# Minibinder variants against DNA polymerase III subunit chi

The binder covers a loop-rich face of the chi subunit of gammaproteobacterial DNA polymerase III. This surface combines an aromatic patch, several acidic side chains and a loop rich in glycine and proline.

Target sequence: MSNVRFYLLDETNDTHQQPAHFALACLLATRSYRQKQKCLVYCQDQQQAEQFDELLWQLPNDAFVPHNLSGEGPVGGAPVEICWQTPSQFNRPILINLADNIPDFHQRFRQVIDFVPAKEQLKPQARERYKQYRALGNQLDTLPASSINETQNNG

Starting binder sequence: SEYERTMDDLREALRRLKRFREEDGDLVSPRVRKRLERYYEKGEEILNKVERIVEDGSEEVSERLKENAKAFLEMIRKLIYQWVDNR

All structures and binding changes here are computed, not measured. The 87-residue binder meets the target through helices 2 and 3. Each round mutates the template, meaning the best binder so far.

## Round 1: Tyr39→Asp and Lys42→Trp

On helix 2, Tyr39 rests against target Trp57 and Phe64, and Lys42 also touches that phenylalanine. If Tyr39→Asp and Lys42→Trp are tested together, they should come out far behind the template. The variant has no reliable bound structure. A charge beside the aromatic patch or extra bulk at position 42 could be responsible.

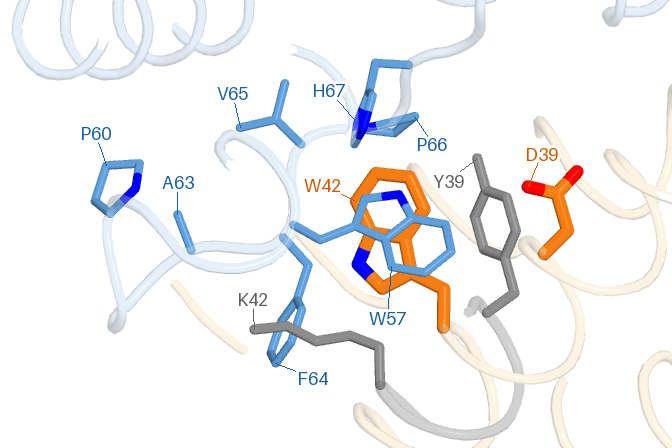
Tyr39→Asp and Lys42→Trp near target Trp57 and Phe64, with old side chains gray, new ones orange and target residues blue. The close-ups each come from a single predicted structure, whose polar contacts are dashed; the text goes by what most predictions agree on, which may be fewer bonds.

## Round 2: Tyr39→Lys and Lys42→Ala

The same two contacts with the aromatic patch change again. Swap in Tyr39→Lys and Lys42→Ala and the design ends up a much weaker predicted binder. Its placement is uncertain. The patch may disfavor charge at position 39, or miss the long hydrocarbon stem of Lys42.

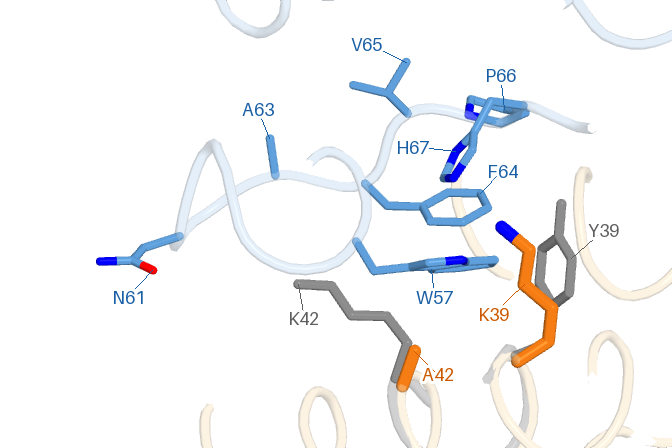
Tyr39→Lys and Lys42→Ala, overlaid on the earlier design's pose, near target Trp57 and Phe64.

## Round 3: Gln82→Leu

On helix 3, Gln82 lies against target Pro74. Gln82→Leu seems to leave predicted affinity intact, and the template stays. Leucine only grazes target Gly73 and Pro74, so its added hydrophobicity probably goes unused.

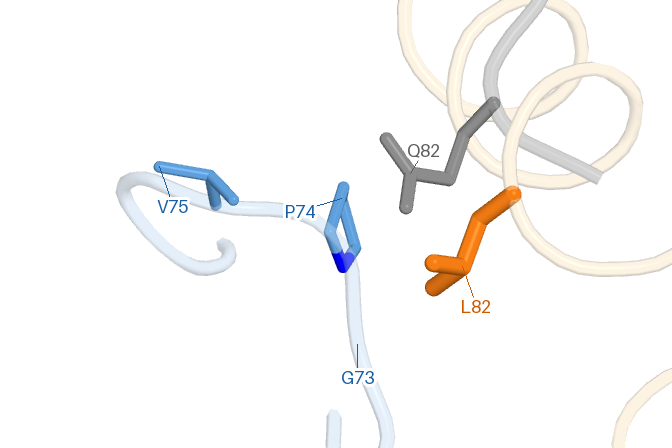
Gln82→Leu beside target Gly73, Pro74 and Val75.

## Round 4: Arg35→Ala and Tyr39→Asn

Arg35, on helix 2, forms salt bridges with target Asp53 and Glu72, hydrogen-bonds to the target's His67 backbone and touches target Asn68. Tyr39 covers the aromatic patch. Once Arg35→Ala and Tyr39→Asn are made, the modelled interaction is preserved, and the template stays.

Ala35 merely brushes target Glu72, as Asn39 does target Trp57. New packing may compensate: binder Ile46, Phe72 and Leu79 reach target Phe64, Trp57 and Gly73, respectively.

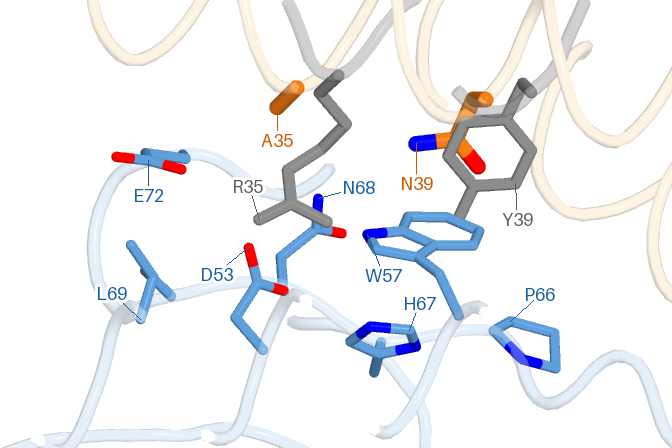
Arg35→Ala and Tyr39→Asn near target Asp53, Trp57 and Glu72.

## Round 5: Arg31→Ile and Arg38→Phe

On helix 2, Arg31 pairs with target Glu72, while Arg38 pairs with target Glu54 and leans on target Trp57. Tested together, Arg31→Ile and Arg38→Phe are expected to come out far behind the template. No dependable complex emerges. Losing two salt bridges to an acidic surface is a plausible cause, though neither mutation is isolated.

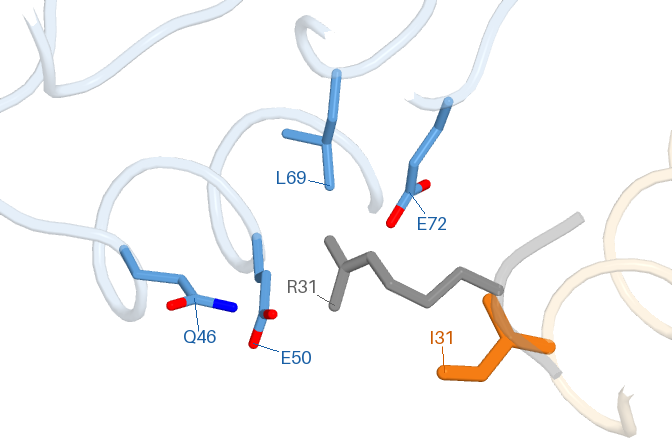
Arg31→Ile near target Glu50, Leu69 and Glu72.

## Round 6: Asn68→Val and Gln82→Arg

Binder Asn68, on helix 3, hydrogen-bonds to the target's Asp62 backbone and touches target Ala63, while Gln82 meets target Pro74. Swap in Asn68→Val and Gln82→Arg and the design ends up a much stronger predicted binder. It becomes the template.

Val68 only skims target Phe64. Arg82 keeps the proline contact and adds a hydrogen bond to the target's Gly73 backbone. Elsewhere, binder Tyr39 hydrogen-bonds to target Asn68, Lys49 pairs with target Asp62, and Leu79 meets target Gly73. Arginine's reach probably suits the loop's carbonyls, but either mutation could contribute.

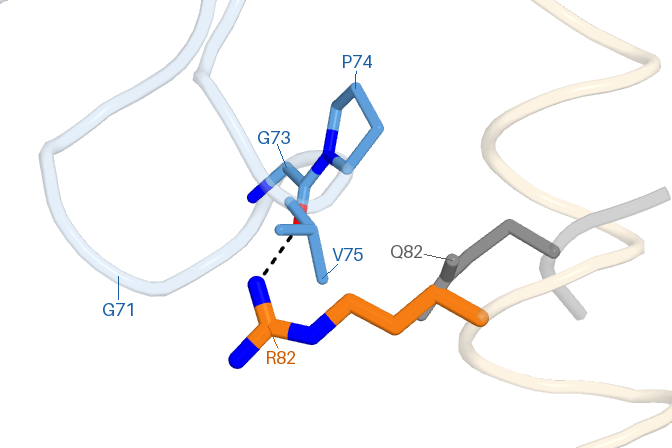
Gln82→Arg beside target Gly71, Gly73, Pro74 and Val75.

## Round 7: Lys42→Trp

Lys42 now lies against target Trp57 and Phe64 and hydrogen-bonds to the target's Ala63 backbone. Lys42→Trp seems to diminish predicted affinity sharply. The variant cannot be placed reliably, perhaps because a rigid indole does not fit where flexible lysine does. This mutation might also suffice to explain round 1.

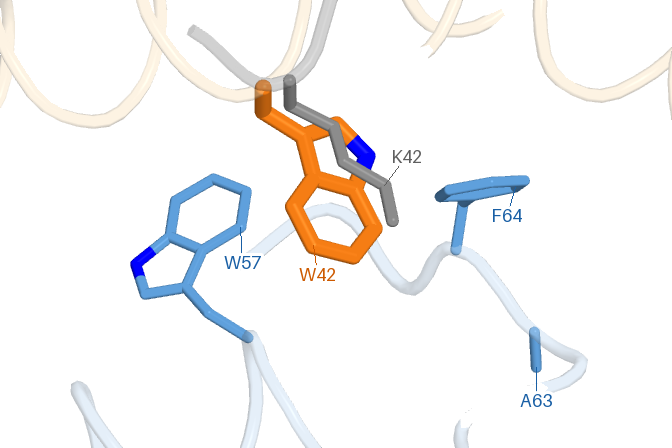
Lys42→Trp beside target Trp57, Ala63 and Phe64.

## Round 8: Phe72→Ala

Binder Phe72, on helix 3, presses against target Phe64. Once Phe72→Ala is made, the modelled interaction is strengthened, and the mutation joins the template.

Ala72 still touches target Phe64, and binder Val68 and Ala71 now settle against it too. The smaller side chain may let the helix sit closer to the ring. The gain comes despite losing the Lys42 hydrogen bond and the Lys49 salt bridge.

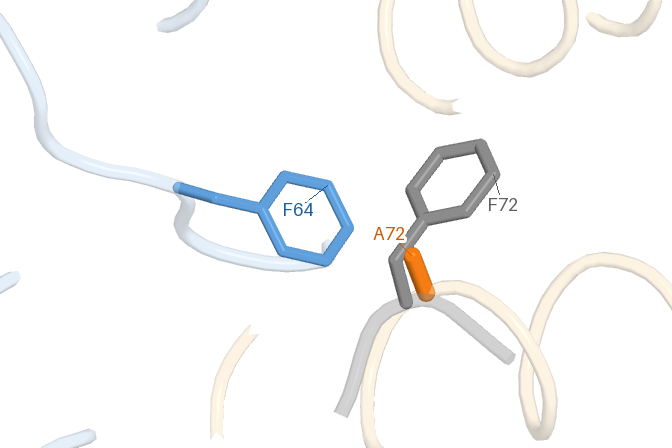
Phe72→Ala beside target Phe64.

## Round 9: Arg35→Ala and Arg82→Glu

Arg35 bridges target Asp53 and Glu72, and Arg82 engages target Gly73 and Pro74. If Arg35→Ala and Arg82→Glu are tested, they should come out behind the template.

Ala35 scarcely reaches target Glu72, which binder Val32 now contacts. Glu82 stays against the proline but cannot donate the backbone hydrogen bond. Since round 4 tolerates Ala35, the charge reversal is the likelier cause.

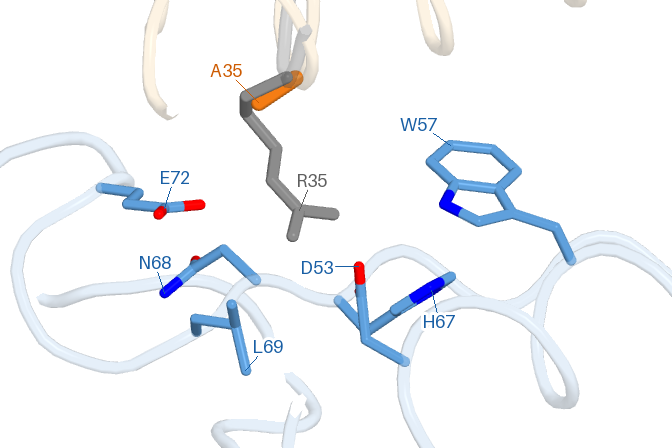
Arg35→Ala near target Asp53, His67, Asn68 and Glu72.

## Round 10: Leu79→Lys and Arg82→Gln

Leu79 and Arg82, a turn apart on helix 3, both contact target Gly73 and Pro74. Swap in Leu79→Lys and Arg82→Gln and the design ends up a far weaker predicted binder. No trustworthy arrangement is found. The pair may undo the grip on this loop by charging a nonpolar contact and shortening a hydrogen-bond donor.

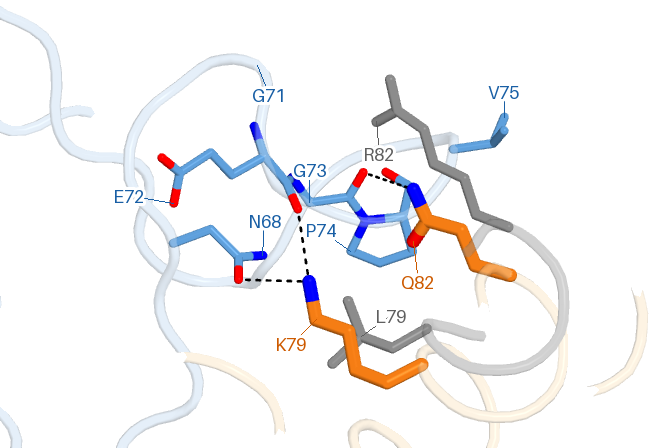
Leu79→Lys and Arg82→Gln near target Glu72, Gly73 and Pro74.

## Round 11: Arg64→Tyr and Trp83→Asp

On helix 3, Arg64 sits near the like charge of target Arg34, while Trp83 lies against target Glu72 and hydrogen-bonds to its backbone. Together, Arg64→Tyr and Trp83→Asp seem to diminish predicted affinity greatly.

Tyr64 touches target Arg34 and Ala63, but Asp83 makes no lasting contact. Binder Ala71 shifts from target Phe64 to Pro66, Lys42 leaves target Trp57, and Lys49 regains its salt bridge. Trading tryptophan for an acid near a target glutamate plausibly outweighs any relief of repulsion, although the two effects are not separated.

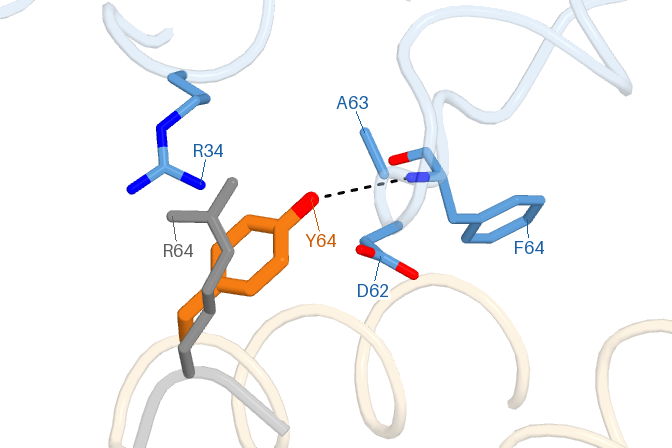
Arg64→Tyr near target Arg34, Asp62 and Ala63.

## Round 12: Arg64→Lys

Here Arg64, the neighbor of target Arg34, changes alone. Once Arg64→Lys is made, the computed interaction is preserved, and the template stays. Lysine leaves the same like charges close together, which may explain the lack of change.

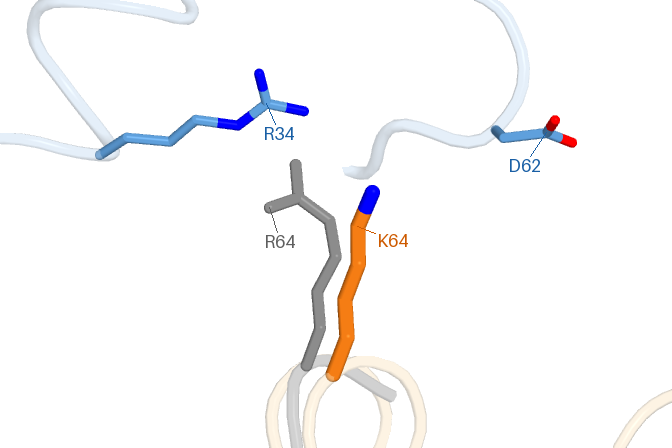
Arg64→Lys near target Arg34 and Asp62.

## Round 13: Lys42→Tyr

Lys42 rests on target Trp57 and Phe64. If Lys42→Tyr is tested, it should come out behind the template. Tyrosine keeps both contacts and hydrogen-bonds to the target's Phe64 backbone, but binder Met75 loses target Pro66. As with tryptophan, a ring here may disturb how the helices sit.

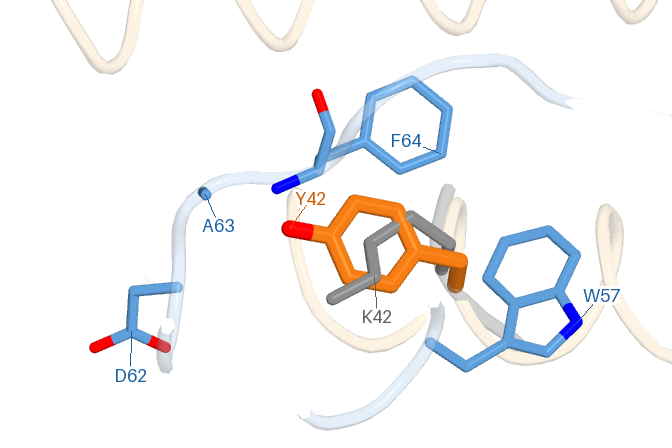
Lys42→Tyr beside target Trp57 and Phe64.

## Round 14: Arg35→Ala and Val68→Asn

Arg35 contacts target Asp53, His67, Asn68 and Glu72, and binder Val68 touches target Phe64. Swap in Arg35→Ala and Val68→Asn and the design ends up a stronger predicted binder. Both mutations enter the template.

Ala35 only grazes target Asn68, and the restored binder Asn68 rests on target Phe64. Binder Val32 meets target Glu72, Arg64 touches target Arg34, and Arg82 adds a hydrogen bond to the target's Gly71 backbone. Removing the arginine may let the loop settle closer, but the credit belongs to the pair.

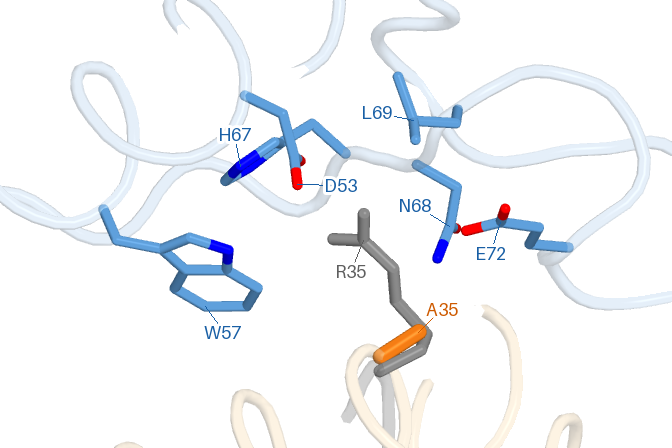
Arg35→Ala near target Asp53, Asn68 and Glu72.

## Round 15: Ala71→Leu and Met75→Tyr

On helix 3, Ala71 touches target Phe64, and Met75 lies among target Pro66, Pro74 and Ala78. Together, Ala71→Leu and Met75→Tyr seem to diminish predicted affinity.

Leu71 adds target Tyr33, Tyr75 trades target Ala78 for Pro79, and binder Arg64 loses its packing against target Arg34. These contacts do not clearly explain the decline, though the added bulk may lift the helix.

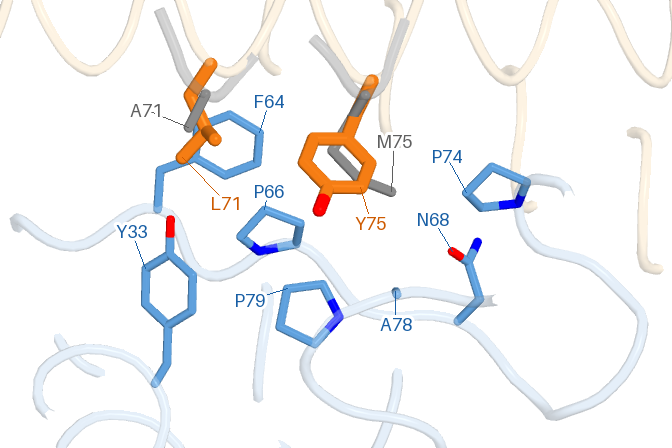
Ala71→Leu and Met75→Tyr near target Tyr33, Phe64, Pro66, Pro74 and Pro79.

## What this target wants from a binder

The round 14 design ranks highest, far above the start, with a confidently predicted interface. Its net mutations are Arg35→Ala, Phe72→Ala and Gln82→Arg.

Final sequence: SEYERTMDDLREALRRLKRFREEDGDLVSPRVRKALERYYEKGEEILNKVERIVEDGSEEVSERLKENAKAALEMIRKLIYRWVDNR

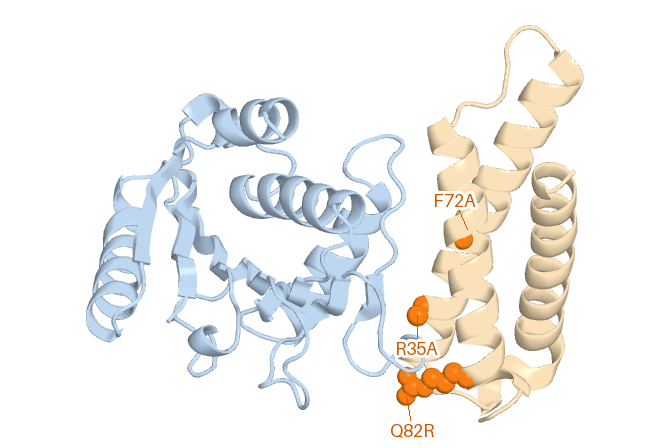
The final complex, with the target pale blue, the binder pale orange and side chains that differ from the start as orange spheres.

The predictions favor a binder that holds three regions. At the target's Gly71 to Val75 loop, they favor a long hydrogen-bond donor, Arg82, supported by the nonpolar surfaces of binder Val32, Met75, Leu79 and Trp83. At target Trp57 and Phe64, they favor flexible Lys42, an uncharged residue such as tyrosine at position 39, and small side chains at 71 and 72. At the acidic edge, they favor positive charge, with binder Arg31 facing target Glu72 and binder Lys34 and Arg38 facing target Glu54. Binder Arg35 appears dispensable despite its many contacts, and position 64 accepts lysine or arginine.

Single mutations argue most directly against aromatic rings at binder positions 42 and 72. Paired mutations, with less certain blame, argue against charge at 39 or 79, acids at 82 or 83, hydrophobic replacements at 31 and 38, and extra bulk at 71 and 75.